# Mutational analysis of a nanobody interface with a lipocalin-like protein

The target is a lipocalin-like domain-containing protein from Lacihabitans, and the sequence used may represent one domain of it.

Target sequence: MRLIGSYIFLLFQIASCNSNSDDMVYSKRDTILGKWQLFETCISPGNACVLRKVKDGVIIEFKANGEYLVSNSNKGDGAFECGGKYEVFEIQTNPSQQAIEFRPSCNKALWTHRLVFNENNTININPLCIEECRYTFKPVD

The binding site spans strands and loops. The strands contribute hydrophobic residues such as Phe89, Ile91 and Trp111, along with the charged Glu87, Glu101 and Arg114, while the loops supply Gly76 to Gly78, Lys108 to Leu110, Leu128, Ile130 and Glu131. The binder is a 114-residue nanobody that meets this surface with its three complementarity-determining regions (CDRs).

Starting nanobody sequence: QVQLQESGGGLVQAGGSLRLSCAASGSNFSYVPMGWYRQAPGKQREFVAISVYRGTKYAGSVKGRFTISRDNAKNTVYLQMNSLEPEDTAVYYCNVDYRFVDYWGQGTQVTVSA

The two are predicted to dock like this:
């Protein structure tokens, strides 16, 4: 017996690091502007979040005039059921964090999400959840 | 400006029920986190229940007896309190998290007599 703890840890790390034979490299964007497609979620029902890949996920286009458009949306997609107005703002925390407010044009709802720009050039647009929830978007053309 | 209006508190005998309401105004707060906290005399304010975008959560001491619900069209959150015990006696505060700032109501007194 040598590396039972390390063996289990290494298998978990290998699966999390090398489980994808296509490590995607996304074009860097310094702003939210443009099109982004949902491709991954991790949603917790009360325990560790459950990672899922999303096929044909919602596409959100953020325009400079403060409007956003959606496609591939479904009923019940919350802020992304339809397009509308958006606002990015900073949260006064230490360190500071970004957030985004959505006001869909098809109803009177108001949504606030955390906004994170990831080092792999994806973004998270996360609703306010009790437990962990992450909605990860890739840049698209 | 966010304003919170609580109602439904009062005096009730042990085993009874009360329904608290909290109407939020000043903006459209659909799917904004809304919840309830309480403070008994001499104690710190404690979490009771919260409703967020995907789910609800309860303090262990009220789970199974209290139910939070909301009406997003009215920007109103409710707390149905059943099987009340004297230990539930407190001032109950509504809370809204709007743009990462906590807003509080004035509180409504709930008194449960033996």
């Amino acid at each position: 017996m040598r590396l039972i703890g390390s063996y289990i840890f290494l298998l978990f790390q290998i699966a999390s690091c090398n489980s994808n034979s296509d490590d995607m490299v996304y074009s860097k964007r310094d702003t939210i502007l443009g099109k982004w497609q949902l491709f991954e979620t991790c949603i917790s029902p009360g325990n560790a979040c459950v990672l899922r890949k999303v096929k044909d996920g919602v596409i959100i286009e953020f325009k400079a005039n403060g409007e956003y458009l959606v496609s591939n949306s479904n009923k019940g997609d919350g802020a992304f059921e339809c397009g509308g107005k958006y606002e990015v703002f900073e949260i006064q925390t230490n360190p500071s964090q970004q957030a985004i407010e959505f006001r869909p044009s098809c109803n009177k709802a108001l949504w606030t999400h955390r906004l994170v720009f990831n080092e792999n050039n994806t973004i998270n647009i996360n609703p306010l959840c009790i437990e962990e929830c992450r909605y990860t978007f890739k840049p698209v053309d | 400006q966010v304003q919170l209006q609580e109602s439904g508190g009062g005096l009730v005998q042990a085993g009874g029920s009360l329904r608290l309401s909290c109407a939020a105004s000043g903006s459209n707060f659909s799917y904004v986190p809304m919840g309830w906290y309480r403070q008994a005399p001499g104690k710190q304010r404690e979490f009771v229940a919260i409703s967020v975008y995907r789910g609800t959560k309860y303090a262990g001491s009220v789970k199974g007896r209290f139910t939070i619900s909301r009406d997003n069209a009215k920007n109103t959150v409710y707390l149905q309190m059943n099987s009340l015990e004297p230990e539930d006696t407190a001032v109950y505060y509504c809370n809204v998290d709007y743009r990462f700032v906590d807003y509080w109501g004035q509180g409504t007194q709930v008194t449960v007599s033996a």

Residues are numbered sequentially along each chain, not by an antibody scheme. Every structure and every statement about binding here comes from computation, not from experiment. Each round mutates the nanobody and compares the result with the parent, the best design up to that point.

## The CDR1 and CDR2 contacts and their CDR3 neighbours

Round 1 introduces Val32→Asn in CDR1, where the valine only grazes the target's Leu110. The variant is a better predicted binder and becomes the parent. The asparagine lightly touches both Leu110 and Thr112, while the nanobody's Arg54 loses a hydrogen bond to the target's Tyr135. A polar amide may suit the neighbourhood of the threonine hydroxyl, although such faint contacts do not really explain the gain.

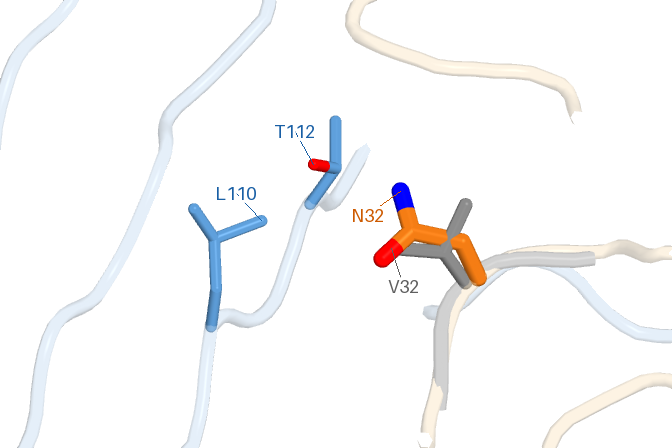
Val32→Asn beside Leu110 and Thr112, with the old side chain in gray, the new one in orange and the target's residues in blue. The close-ups each come from a single predicted structure, whose polar contacts are dashed; only those that persist from model to model count as bonds in the text.

Round 2 combines Arg54→Lys in CDR2 with Tyr98→Glu in CDR3. In the parent, the arginine hydrogen-bonds to the backbone of the target's Gly76, and the tyrosine rests against Leu110. The pair is predicted to be severely damaging, and no reliable model of the complex emerges. Lysine keeps the charge of arginine, whereas glutamate replaces an aromatic ring with an acid near a hydrophobic residue. The latter is the more suspect change, but this round cannot separate them.

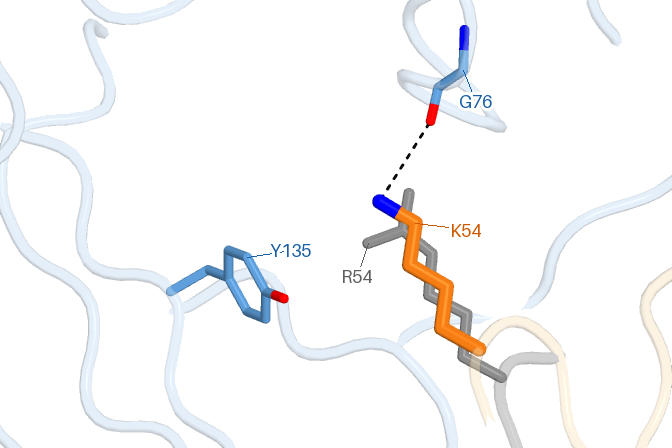
Arg54→Lys with the target's Gly76 and Tyr135.

In round 3, Asn32→Gln lengthens the side chain that brushes the target's Leu110 and Thr112. The mutation is predicted to be tolerated, with no clear gain, so asparagine stays. Glutamine packs against Leu110 and forms hydrogen bonds to its backbone and to Thr112. These bonds may only repay the cost of ordering a longer side chain and stripping it of water.

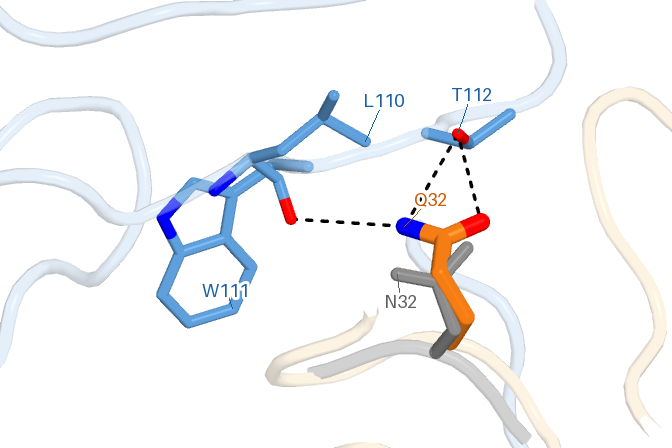
Asn32→Gln with the target's Leu110, Trp111 and Thr112.

Round 4 makes Ile50→Gly in CDR2, removing a side chain in marginal contact with the target's Ile130. The result is expected to be a weaker binder. Glycine keeps no persistent contact with the target. Since the original contact is so light, the isoleucine may also matter for holding CDR2 in shape.

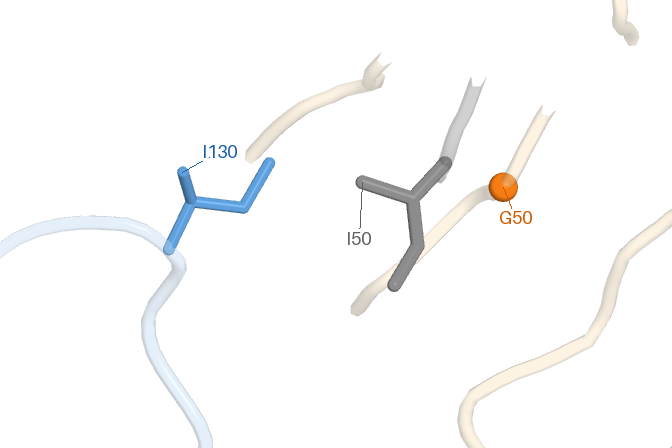
Ile50→Gly near the target's Ile130.

Round 5 turns to CDR3 with Arg99→Phe. The arginine forms salt bridges with the target's Glu87 and Glu101 and lies against Phe89. This variant is a far poorer predicted binder and cannot be placed on the target with confidence. Phenylalanine could in principle pack against Phe89, but it probably leaves the neighbouring carboxylates without a partner.

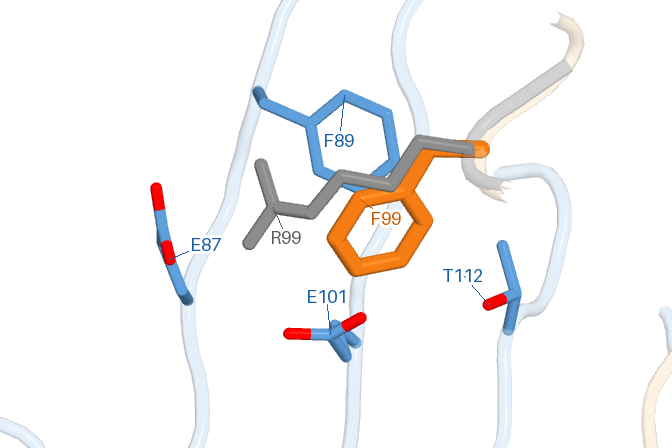
Arg99→Phe, with the variant overlaid on the parent's pose, beside the target's Glu87, Phe89, Glu101 and Thr112.

Round 6 pairs Thr56→Glu with Lys57→Pro in CDR2, where the threonine skims the target's Ile130 and the lysine packs against it. A much weaker binder is expected. Both new residues retain similar contacts with Ile130, but the nanobody shifts on the target. Proline may distort the backbone, and the more negative charge may be unwelcome near the target's Glu131. Neither mutation is tested alone.

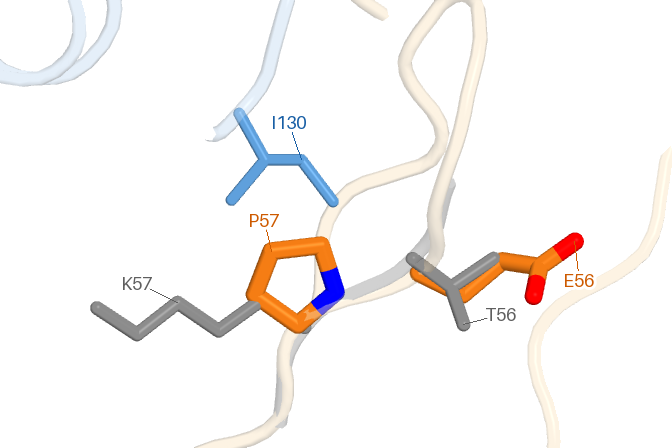
Thr56→Glu and Lys57→Pro beside the target's Ile130, with the parent overlaid on the new pose.

## The surfaces around the target's Trp111 and Ile91

Round 7 makes Tyr31→Ala in CDR1, removing a ring that lies against the target's Ala109 and Trp111. The mutation is predicted to be advantageous and is carried forward. Alanine still packs on Trp111, and new contacts appear in CDR3: the nanobody's Asp97 and Asp102 form salt bridges with the target's Arg2, which also hydrogen-bonds to the backbone of the nanobody's Phe100. The smaller side chain plausibly lets the nanobody settle more comfortably while preserving the tryptophan contact.

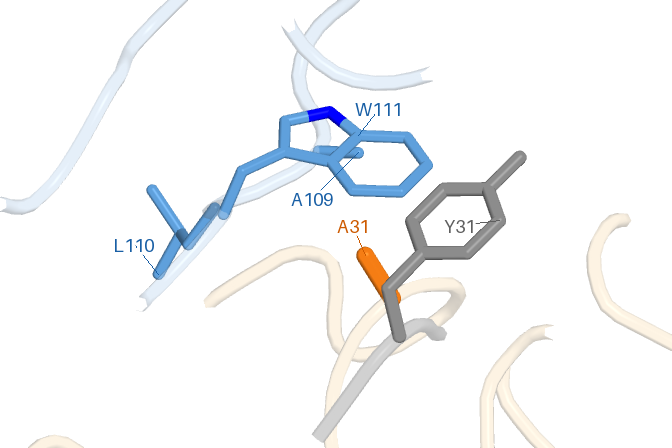
Tyr31→Ala with the target's Ala109, Leu110 and Trp111.

Round 8 combines Asp97→Asn and Phe100→Leu in CDR3. Both original residues engage the target's Arg2, and the phenylalanine also packs among its Phe89, Ile91, Ala99, Thr112, Arg114 and Leu128. The double mutant is expected to be a stronger binder and becomes the parent.

Leucine keeps all of that packing except with Phe89, and asparagine just reaches Leu128. The Arg2 interactions disappear, which suggests that they are dispensable. The nanobody's Tyr98 also loosens from Leu110, while its Lys57 gains a salt bridge with Glu131. Leucine may fit the largely hydrophobic hollow more easily, or a neutral amide may be preferable near Leu128, but the credit cannot be divided.

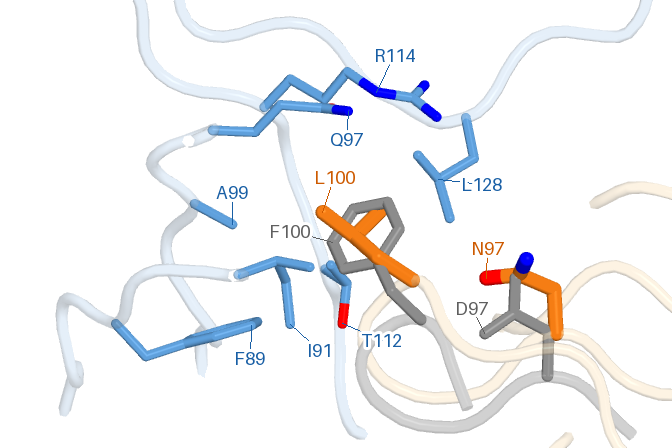
Asp97→Asn and Phe100→Leu with the target's Phe89, Ile91, Gln97, Ala99, Thr112, Arg114 and Leu128.

Round 9 introduces Ala31→Ile, enlarging the side chain that sits on the target's Trp111. This is predicted to be highly damaging. Isoleucine contacts Ala109 and Leu110 as well as Trp111, and the nanobody's Asn28 gains a hydrogen bond to the backbone of Lys108, so the variant does not lack contacts. Because alanine outperforms both tyrosine and isoleucine, space is probably limited here, and branching close to the backbone may be especially awkward.

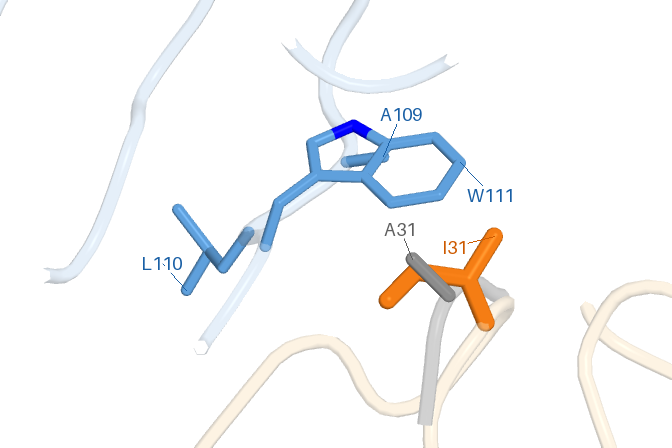
Ala31→Ile with the target's Ala109, Leu110 and Trp111.

## CDR2 and the loop around the target's Gly76

In round 10, Arg54→Gly removes the side chain that hydrogen-bonds to the backbone of the target's Gly76. The variant is neither a clearly better nor a clearly poorer predicted binder, and the parent is retained. Glycine makes no lasting contact, so the hydrogen bond appears to be worth little, perhaps because water can replace it. This also points to Tyr98→Glu as the likelier cause of the loss in round 2.

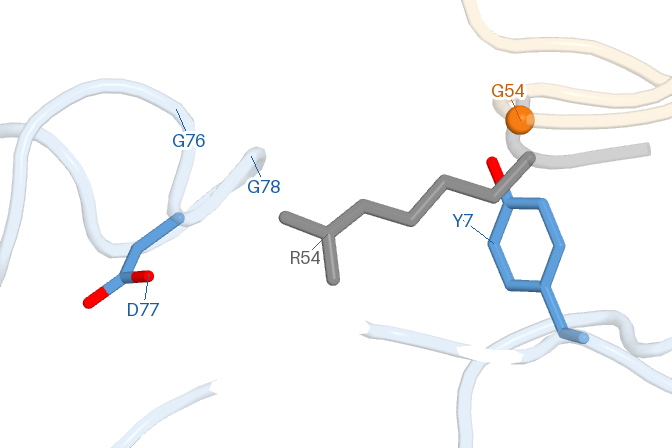
Arg54→Gly with the target's Tyr7, Gly76, Asp77 and Gly78.

Round 11 makes Tyr53→Arg, replacing a ring that packs against the target's Gly78 and Trp111. The resulting nanobody is a poorer predicted binder. Arginine stays on Trp111 and adds a hydrogen bond to the Gly76 backbone, but gives up the Gly78 contact. A flat, rigid ring probably covers this surface better than a flexible, charged chain.

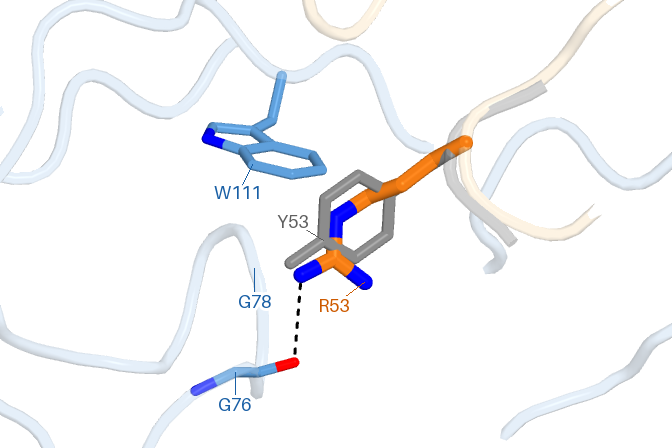
Tyr53→Arg with the target's Gly76, Gly78 and Trp111.

## CDR3 on the strands, and the flanking loops

Round 12 combines Tyr98→Leu with Leu100→Asn. The tyrosine now only grazes the target's Glu101 and Leu110, whereas the leucine is packed among Ile91, Ala99, Thr112, Arg114 and Leu128. Together the mutations are predicted to be severely damaging, leaving no dependable binding pose. A polar amide would be costly to bury in the leucine's place, although loss of the tyrosine could equally be responsible.

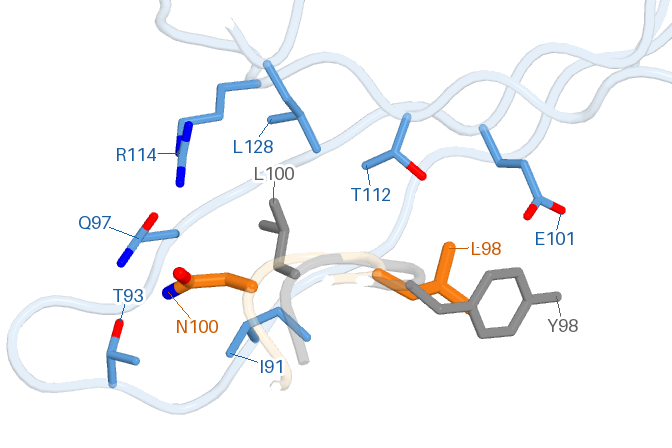
Tyr98→Leu and Leu100→Asn, with the variant overlaid on the parent's pose, near the target's Ile91, Glu101, Thr112, Arg114 and Leu128.

Round 13 changes that tyrosine alone, with Tyr98→Asn at the same light contacts with the target's Glu101 and Leu110. The variant is expected to be a far weaker binder, and its placement on the target is again uncertain. The tyrosine's slight contacts cannot account for so large an effect. Its ring may instead support the conformation of CDR3, positioning the nanobody's Arg99 and Leu100.

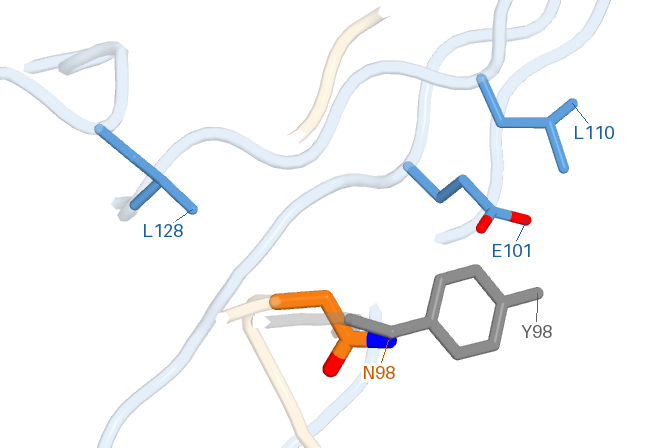
Tyr98→Asn, with the variant overlaid on the parent's pose, near the target's Glu101, Leu110 and Leu128.

Round 14 introduces Arg99→Lys, preserving the positive charge that pairs with the target's Glu87 and Glu101 beside Phe89. The outcome is a much poorer predicted binder. Lysine retains the Phe89 packing and the Glu101 salt bridge, but loses Glu87. Charge alone thus seems insufficient: the broad guanidinium group of arginine can span both carboxylates, which the shorter lysine does not do in this model.

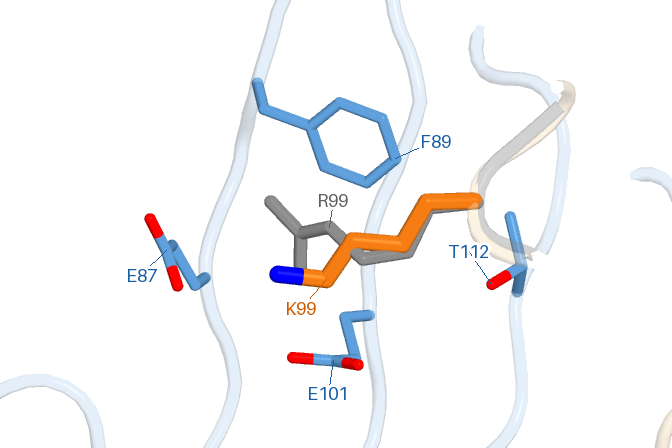
Arg99→Lys with the target's Glu87, Phe89, Glu101 and Thr112.

Round 15 pairs Tyr98→Glu with Arg99→Asn, altering both the ring near the target's Leu110 and the side chain that bridges Glu87 and Glu101. The combination is predicted to be very damaging, and the model finds no convincing pose. It removes a positive charge and adds a negative one beside an acidic patch, which probably causes repulsion. Either mutation might suffice, given the earlier single substitutions at these positions.

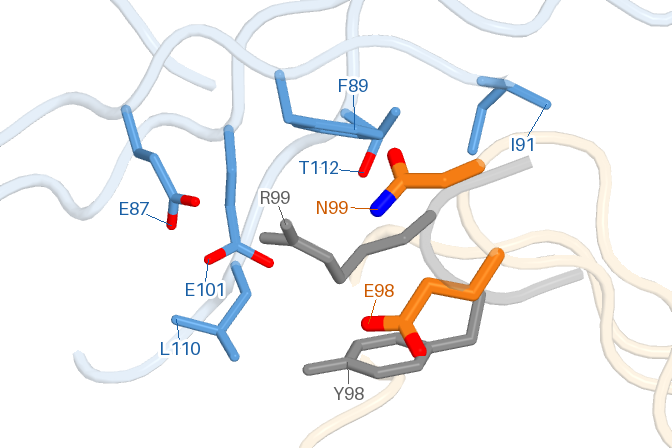
Tyr98→Glu and Arg99→Asn, with the variant overlaid on the parent's pose, near the target's Glu87, Phe89, Glu101 and Leu110.

Round 16 makes Asn28→Asp in CDR1 and Val52→Leu in CDR2. The asparagine lightly touches the target's Lys108, Ala109 and Leu110, and the valine packs against Ile130. This variant is expected to be a weaker binder. Aspartate lies against Lys108 without forming a salt bridge, and leucine remains on Ile130. An uncompensated charge or extra bulk could be at fault, but the contacts do not settle which.

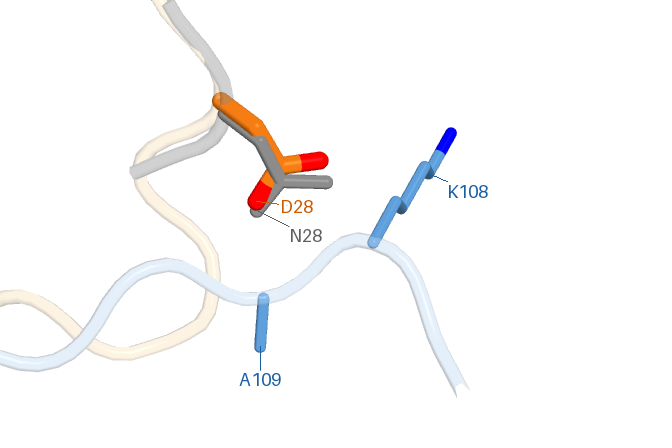
Asn28→Asp with the target's Lys108 and Ala109.

Round 17 introduces Leu100→Pro in the hollow lined by the target's Ile91, Ala99, Thr112, Arg114 and Leu128. A far poorer predicted binder results, with no trustworthy pose. Although proline is nonpolar, it is probably too short to fill the space occupied by leucine or phenylalanine, and it may bend the backbone next to the nanobody's Arg99.

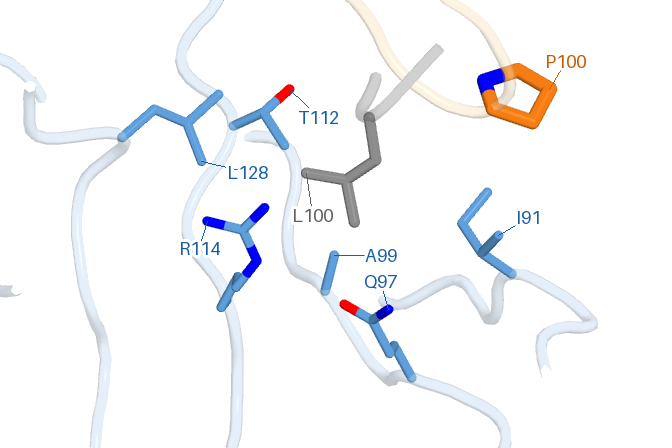
Leu100→Pro, with the variant overlaid on the parent's pose, among the target's Ile91, Gln97, Ala99, Thr112, Arg114 and Leu128.

## The complex as a whole

The best design is the one obtained in round 8, carrying Tyr31→Ala, Val32→Asn, Asp97→Asn and Phe100→Leu. It is a far better predicted binder than the starting nanobody, and its interface is modelled with confidence.

Final nanobody sequence: QVQLQESGGGLVQAGGSLRLSCAASGSNFSANPMGWYRQAPGKQREFVAISVYRGTKYAGSVKGRFTISRDNAKNTVYLQMNSLEPEDTAVYYCNVNYRLVDYWGQGTQVTVSA

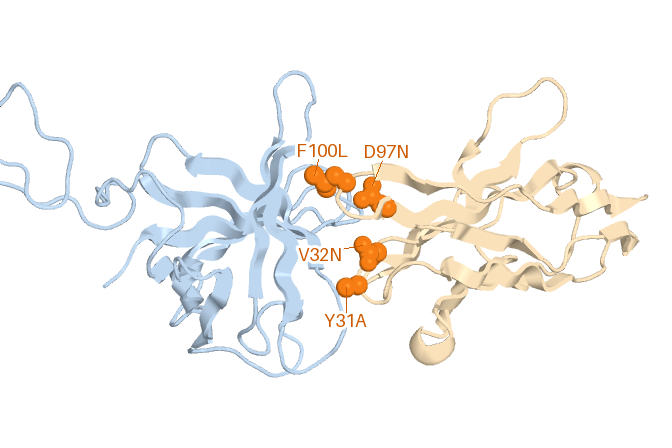
The final complex, with the target in pale blue, the nanobody in pale orange and the side chains that differ from the start as orange spheres.

The predictions favor an interface centred on three consecutive CDR3 residues. Position 99 calls for arginine to bridge the target's Glu87 and Glu101. Position 100 suits a substantial hydrophobic side chain between Ile91 and Leu128, with leucine in the best design. Position 98 is best left as tyrosine, despite its modest contacts.

Around this centre, the models prefer alanine at position 31 and an aromatic ring at 53, both against the target's Trp111, and an amide at 32. The best design covers the target's Ile130 with Ile50, Val52 and Lys57, the last also pairing with Glu131, while the side chain at 54 appears dispensable. The predictions argue against bulk at 31, glycine at 50, proline at 100, and replacing Tyr98 or Arg99, even with lysine at the latter. They also disfavor the combination of an acid at 56 with proline at 57, and give no reason to value added contacts for their own sake.